# Interface chemistry of a minibinder against HPr

This site on the phosphocarrier protein HPr from Planctomycetota presents a mixed chemical problem. A binder must cover a nonpolar patch of methionine, isoleucine and leucine, accommodate an arginine and an aspartate beside it, and meet a proline-containing tail with exposed backbone groups. The binder examined here has 88 residues and contacts the site with two helices.

Target sequence: MSAAIQHCVVVVKNPEGLHMRPADKLVRTAASFQCQIELERAGQVADCRSILSLLTLAATQGSELILRAQGPDADQAVQAISHLFESQFDEPSAAPG

Starting binder: SHRRKRLARKALRQWYRHNRANKKTARRLKRLLKQYRAARRKLAARGSKKRRRRVKALVRKIHATFRVIWKQWAKIDALAAKVRRLNA

Co-folded model of the target and the binder:
């Protein structure tokens, strides 16, 4: 069984940054995987299973983060989480009316 | 229908009210996070019982604030869905 380490660079595209809504969605997505998943910003490492850890990164729009996953489903985790960053965590951009 | 448009406008006003309250709560969370990061730095530089207690107290306040925000989101999201349904 391979415990491969997978990594890529992700960019925070959300205008308000990696604030509580996207962080909450990230934690929920990470919870569906078995691997260890981390984000690093400027040497500061956050566990993607901890919303407080993620919010402590204080990642703003344009921040480049290193996404790392290690474990049996690391490939799937990196792919799923990269998609969240690309889709701006599916945040609604306007009032409903 | 005339009635549906009136109900939609009422729901939209409620959505704005709760959204404004949520923004206020989000600002409180931002302040707590700044205090938390500062308290963590002090604890890392020099450990003490007082510094550990301060960090723990901030974590409790932050988690309490999370719970408020989640409730606000539930209300905001339900109102947004109601406005869309009434305007369909």

All structures and effects come from comparing computed models of the complex, and none is measured. Each mutant is built from and compared with the baseline, the best design up to that point. Residues belong to the binder unless marked as the target's.

## The target's tail and the surface around its M20

The binder bearing R84N is predicted to engage the target more tightly than the starting design does. On helix 2, R84 rests against target P96, whereas N84 hydrogen-bonds to the backbone of target G97. A short amide may suit this exposed backbone better than a long, flexible cation. R84N is carried forward.

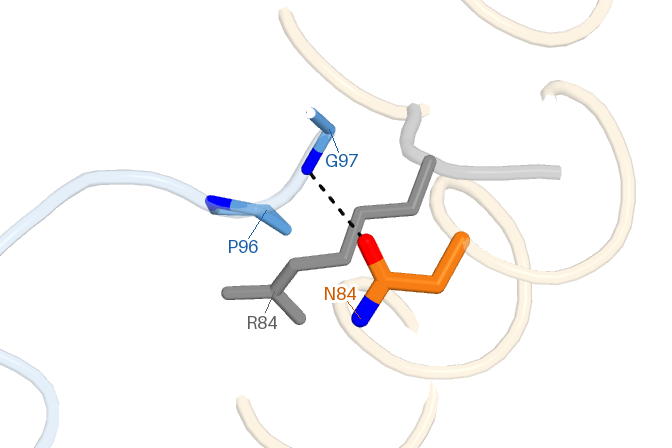
R84N beside target P96 and G97, with the old side chain gray, the new one orange and target residues blue. In every panel, a dashed line is a polar contact in that particular model; a bond that most other predictions lack is treated as absent in the text.

Binding is next evaluated for Y16W, V59F, W73Q and N84S, which together hurt predicted binding severely. In the baseline, W73 covers target M20, R21 and D24, N84 bonds to the tail, and Y16 and V59 only graze the target. The mutant cannot be placed reliably, so its contacts are unknown. Loss of the broad indole ring is one possible cause among several.

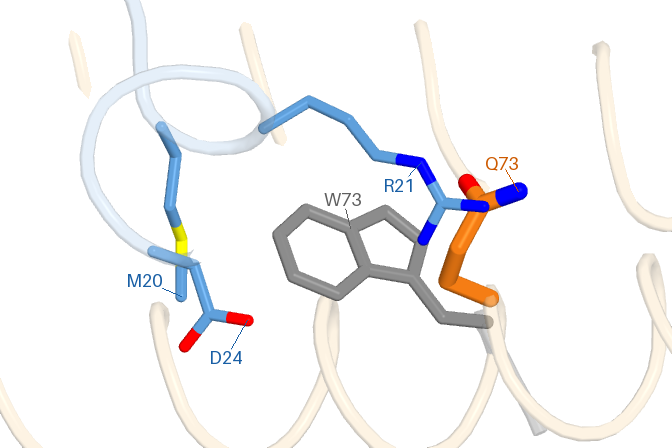
W73Q overlaid on the baseline pose, with target M20, R21 and D24.

The binder carrying V59I, F66L, I69R and N84E greatly underperforms the baseline in modelled binding. No dependable binding arrangement emerges. Beforehand, F66 lies against target M20, I51 and L55, and I69 against target M20. Shrinking one and charging the other could disrupt this nonpolar cluster, although neither mutation is isolated.

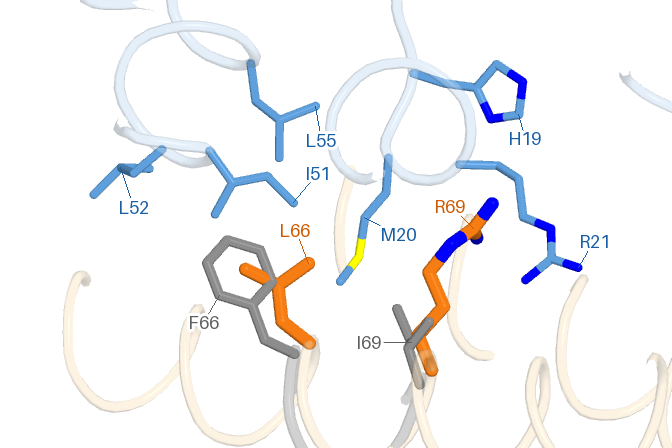
F66L and I69R overlaid on the baseline pose, near target M20, I51 and L55.

Introducing W73H is expected to lower binding sharply. The position of the binder becomes uncertain. Histidine is smaller and more polar than tryptophan and, with these neighbors on helix 2, probably cannot replace its coverage of target M20, R21 and D24.

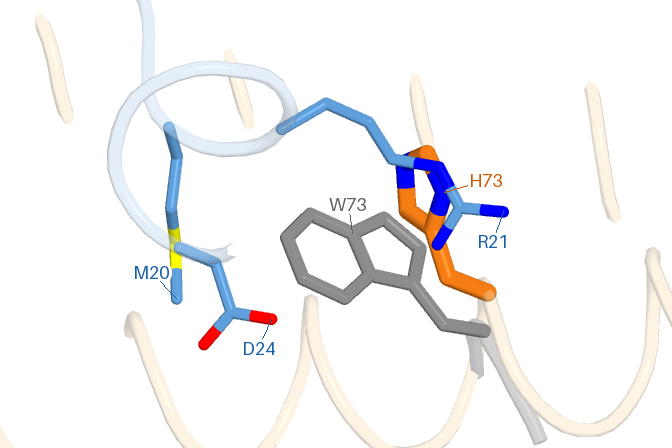
W73H overlaid on the baseline pose, with target M20, R21 and D24.

Relative to the baseline, the mutant combining F66I, W70R, W73H and K75T is predicted to bind better. I66 retains the contacts with target M20, I51 and L55. W70 touches target M20 and hydrogen-bonds to target D24; R70 instead forms a salt bridge with that aspartate, despite the like charge of target R28 nearby. H73 contacts only target R21, and position 75 has no steady partner.

The new charge pair may explain why histidine is now tolerated, but no single mutation can be credited. All four enter the baseline.

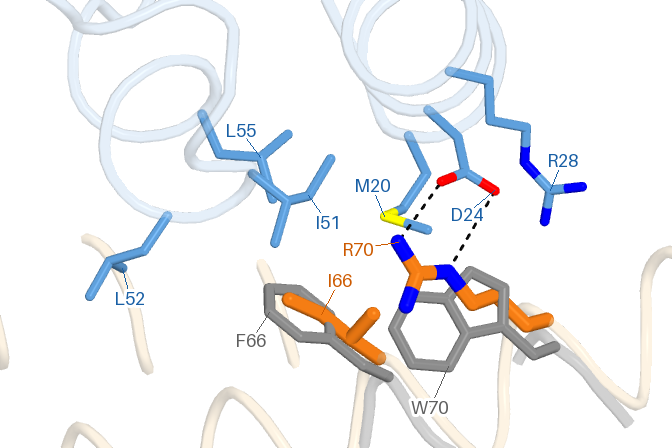
F66I and W70R with target M20, D24, R28, I51 and L55.

As for N84E, the binder ends up binding far worse in the prediction. N84 hydrogen-bonds to the backbone of target G97, while the mutant has no trustworthy placement. Glutamate adds length and charge and lacks the amide's donor group, but the contacts do not establish whether this causes the loss.

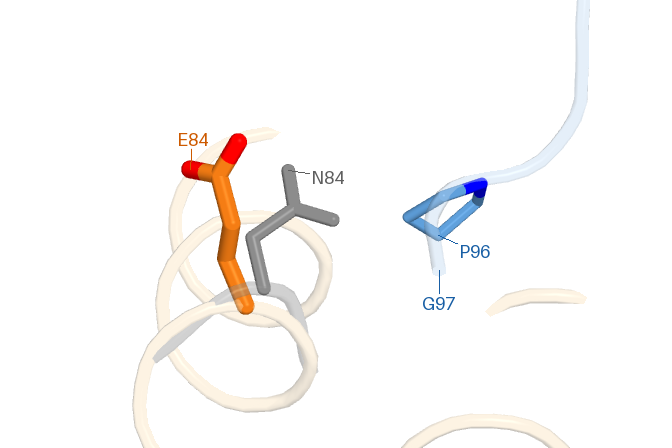
N84E overlaid on the baseline pose, with target P96 and G97.

## The nonpolar patch and its charged border

The binder bearing A26D, R40K, A57S and H63Y is predicted to engage the target more tightly than the baseline does. On helix 2, H63 only brushes target I51 and L52, whereas Y63 sits firmly against both. The larger ring plausibly covers these aliphatic side chains better. The other positions have no steady target contact before or after, though indirect contributions remain possible. All four mutations are kept.

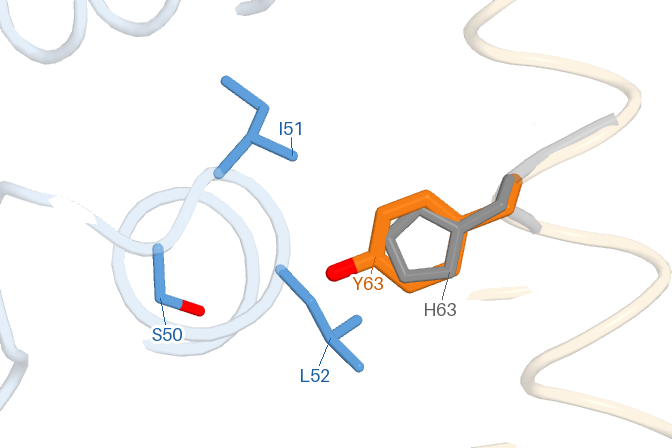
H63Y with target S50, I51 and L52.

Evaluated together, I62Q, I69A, R70P and A80R badly hurt computed binding. The original residues contact target L52, M20, D24 and P96, respectively, and the mutant's arrangement is unresolved. Proline cannot form the salt bridge and tends to break helices, while the other mutations shrink nonpolar side chains or make them polar. Any of these could contribute.

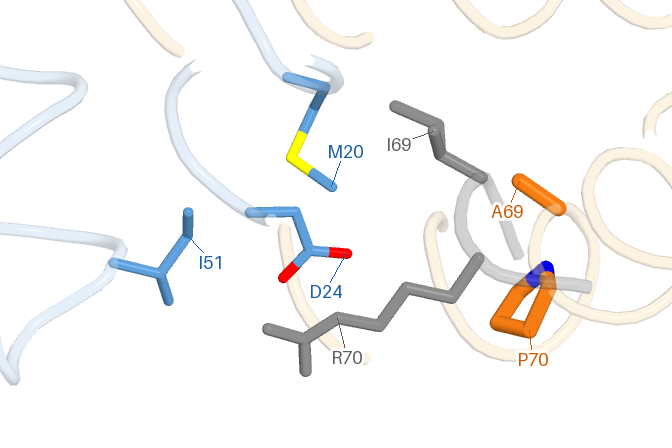
R70P and I69A overlaid on the baseline pose, with target M20, D24 and I51.

The binder carrying L29V, R37M, I69Y and H73F underperforms the baseline in predicted binding. Each position keeps its partner: 29 and 69 meet target M20, 37 meets target T56, and 73 meets target R21. However, the unchanged I66 loses target L55, suggesting that the new shapes disturb the fit elsewhere.

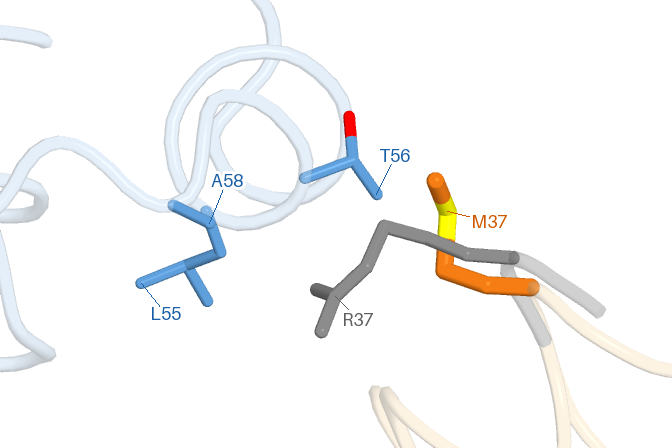
R37M with target L55, T56 and A58.

Introducing L29I, R37K, Y63H and R70K is expected to lower binding. K37 still contacts target T56, and K70 keeps the salt bridge to target D24 while reaching target M20. Position 29 gives up that methionine for a glancing contact with target L55, and H63 only skims target I51 and L52. Reduced nonpolar coverage is a plausible cause, consistent with the earlier gain that accompanies Y63.

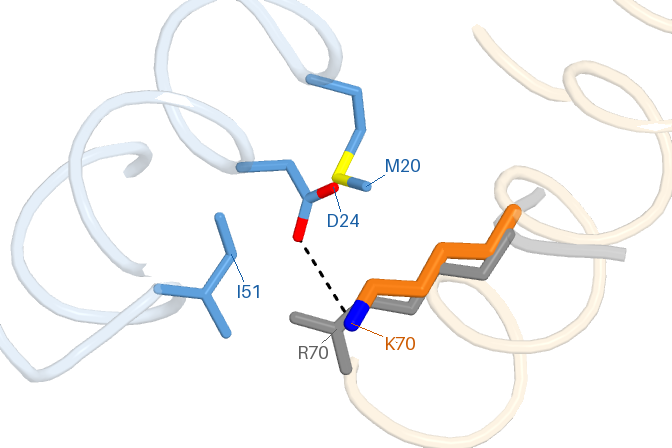
R70K with target M20, D24 and I51.

Relative to the baseline, the mutant with L29F, L33F, I62L and V83I is predicted to bind worse. On helix 1, F29 adds target L55 to its contacts and F33 adds target L52 and T56, while positions 62 and 83 keep their partners. Yet R37 loses target T56, and I66 loses target I51 and L55. The rings appear to gain their contacts by displacing their neighbors.

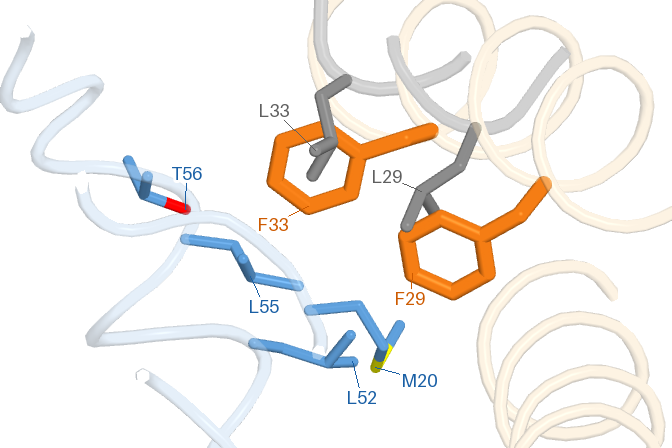
L33F and L29F with target M20, L52, L55 and T56.

## The tail and the flanks of the patch

As for Y16H, A38K, A44K and N84E, the binder ends up with about the same predicted binding as before. H16 grazes target A95 as Y16 does, and positions 38 and 44 have no steady partner. E84 keeps a hydrogen bond to the backbone of target G97, and H73 gains target M20. N84E is thus tolerated in this background, a difference from its earlier result that the contacts do not clearly explain. The baseline is unchanged.

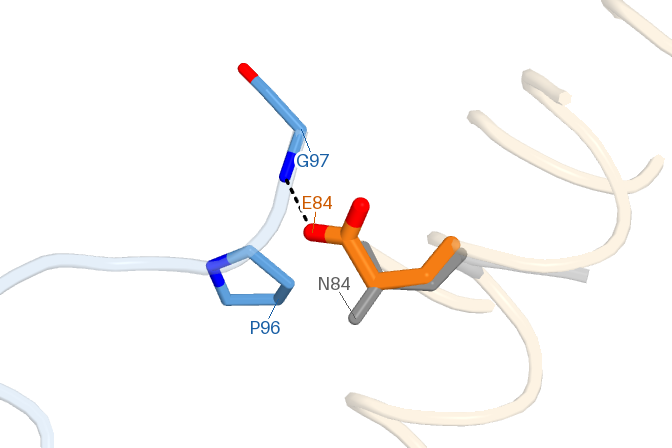
N84E with target P96 and G97.

The binder bearing V59L, I62W, V83W and N87T is modelled to engage the target far less tightly than the baseline does. In the baseline, V59 and I62 meet target L52, V83 meets target P96, and N87 brushes target G97. The mutant has no reliable docking geometry. Tryptophans in place of compact side chains may crowd both regions.

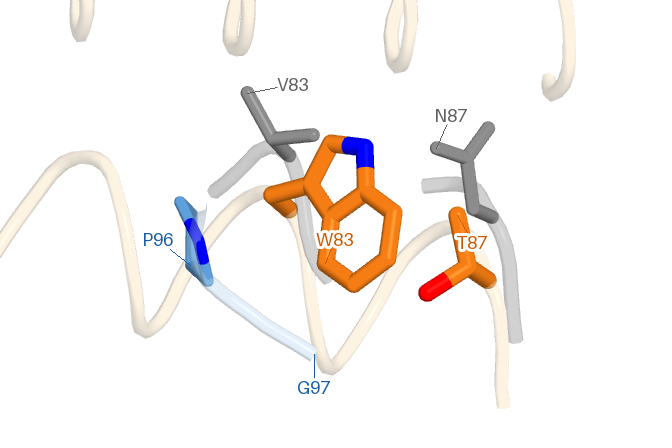
V83W and N87T with target P96 and G97.

Evaluated alone, I69L neither helps nor hurts predicted binding appreciably. Leucine lies against target M20 as isoleucine does, and H73 gains a contact with the same methionine. The branching of this aliphatic side chain seems to matter little. The baseline retains I69.

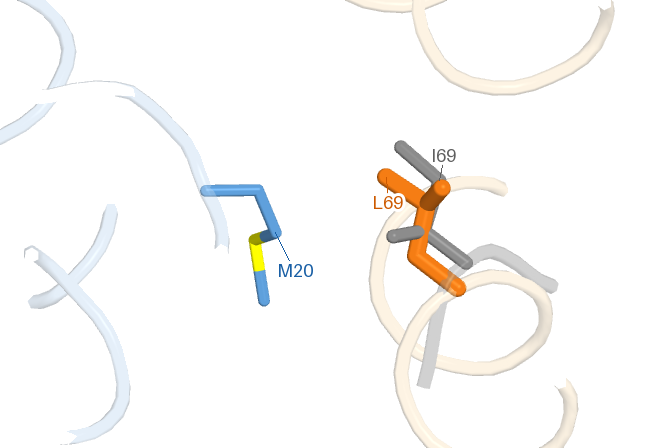
I69L with target M20.

## Positions around target L55

The binder carrying L33R falls far short of the baseline in computed binding. L33 on helix 1 rests on target L55, and the arginine mutant cannot be positioned with confidence. A likely reason is the cost of stripping water from a charge beside a leucine, which offers no polar partner in return.

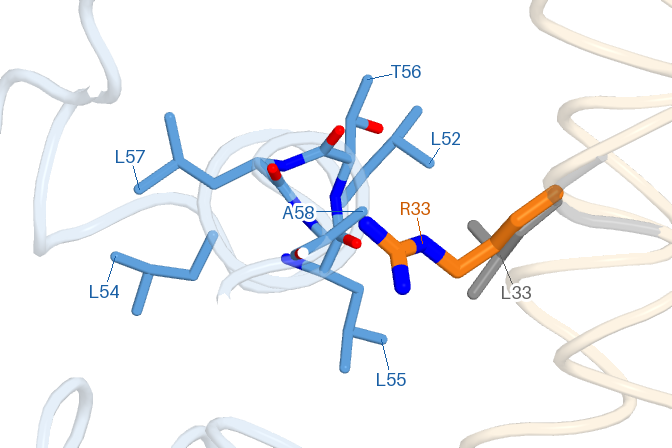
L33R overlaid on the baseline pose, near target L52, L55 and T56.

Introducing R37M, I66L, D77P and A80T is expected to lower binding greatly. The baseline residues contact the target at T56, the nonpolar patch, R21 and P96, respectively; the new contacts cannot be assigned. D77P removes the acid that pairs with target R21 and may distort helix 2, but its effect is inseparable from the others.

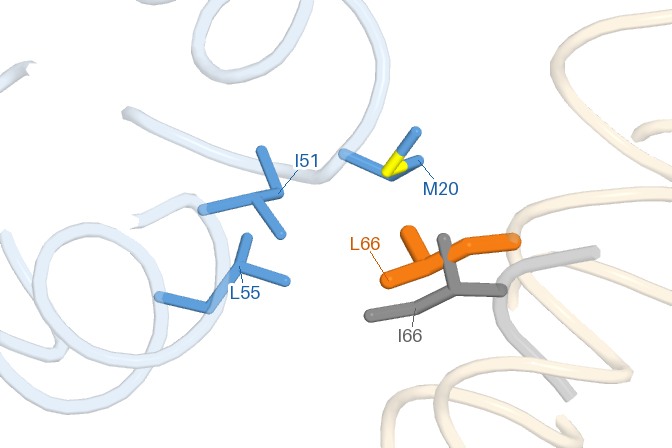
I66L with target M20, I51 and L55.

Relative to the baseline, the mutant with L33F, V59M, I69H and R70P is predicted to bind far worse. No well-defined complex results. The first three mutations alter aliphatic residues lying on target L55, L52 and M20. Proline again replaces the partner of target D24, so a damaged helix and a lost salt bridge may compound poor packing.

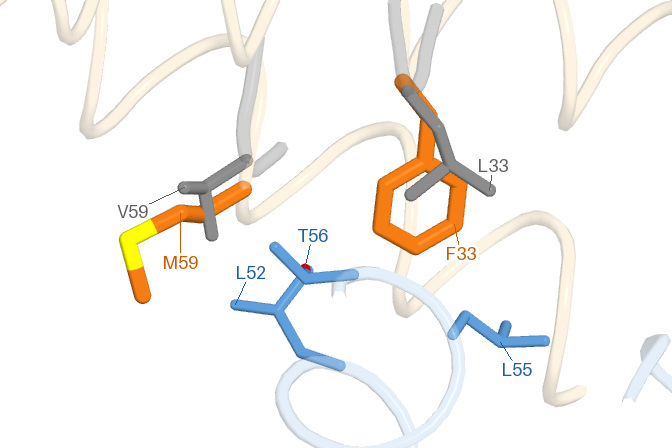
L33F and V59M with target L52, L55 and T56.

As for L12K, L33A, Y63F and H73Y, the binder ends up with weaker predicted binding. K12 trades packing against target P96 for a hydrogen bond to its backbone, and F63 keeps target I51 and L52. Y73 adds target M20 and a hydrogen bond to the backbone of target R21. Elsewhere, L29 gains target L55 and R70 gains target M20. A33, however, scarcely reaches target L55, and lost leucine packing at 12 and 33 may outweigh these gains.

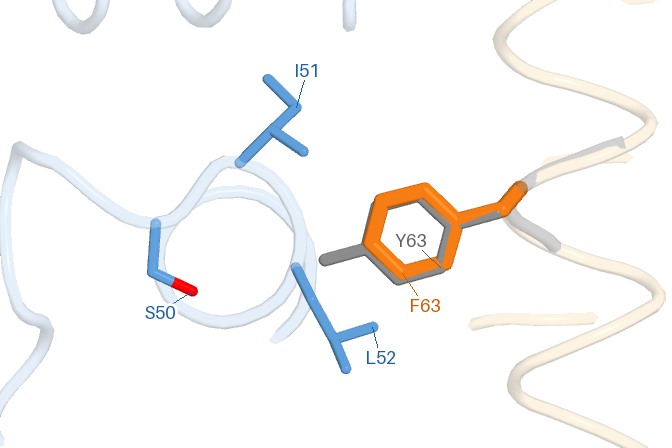
Y63F with target S50, I51 and L52.

The binder bearing I66Q is predicted to engage the target much less tightly than the baseline does. Q66 still contacts target M20 and I51 but loses target L55, while H73 gains target M20. The amide probably sits among nonpolar side chains that cannot satisfy its hydrogen bonds.

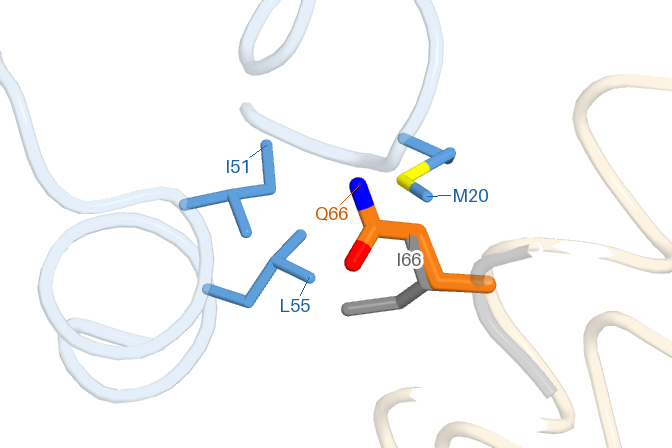
I66Q with target M20, I51 and L55.

## The whole interface

The best design carries A26D, R40K, A57S, H63Y, F66I, W70R, W73H, K75T and R84N. Its interface is confidently modelled, and its predicted binding is far better than that of the starting design.

Final binder: SHRRKRLARKALRQWYRHNRANKKTDRRLKRLLKQYRAAKRKLAARGSKKRRRRVKSLVRKIYATIRVIRKQHATIDALAAKVNRLNA

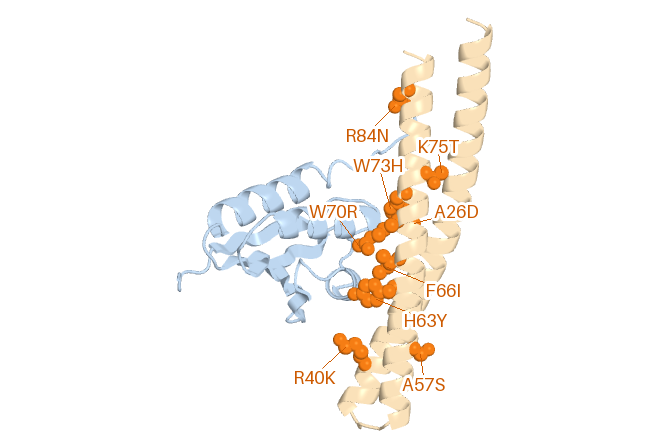
The final complex, with the target pale blue, the binder pale orange and side chains that differ from the start as orange spheres.

The predictions favor moderately sized aliphatic side chains at binder positions 29, 33, 59, 62, 66 and 69, covering target M20, I51, L52 and L55, with Y36 and Y63 alongside. Single mutations support L33 and I66 most directly, while position 69 accepts isoleucine or leucine. At the charged border, the favored design pairs R70 with target D24 and D77 with target R21; H73 is tolerated with its accompanying mutations but not when introduced alone. At the tail, L12, W15, A80 and V83 surround target P96, and asparagine is the best-supported choice at 84 for bonding to the backbone of target G97.

The predictions disfavor a charge at 33 or a polar amide at 66. On the less direct evidence of combined mutations, they also disfavor prolines in helix 2 and bulky rings in place of the aliphatic contacts, even where those rings touch more of the target.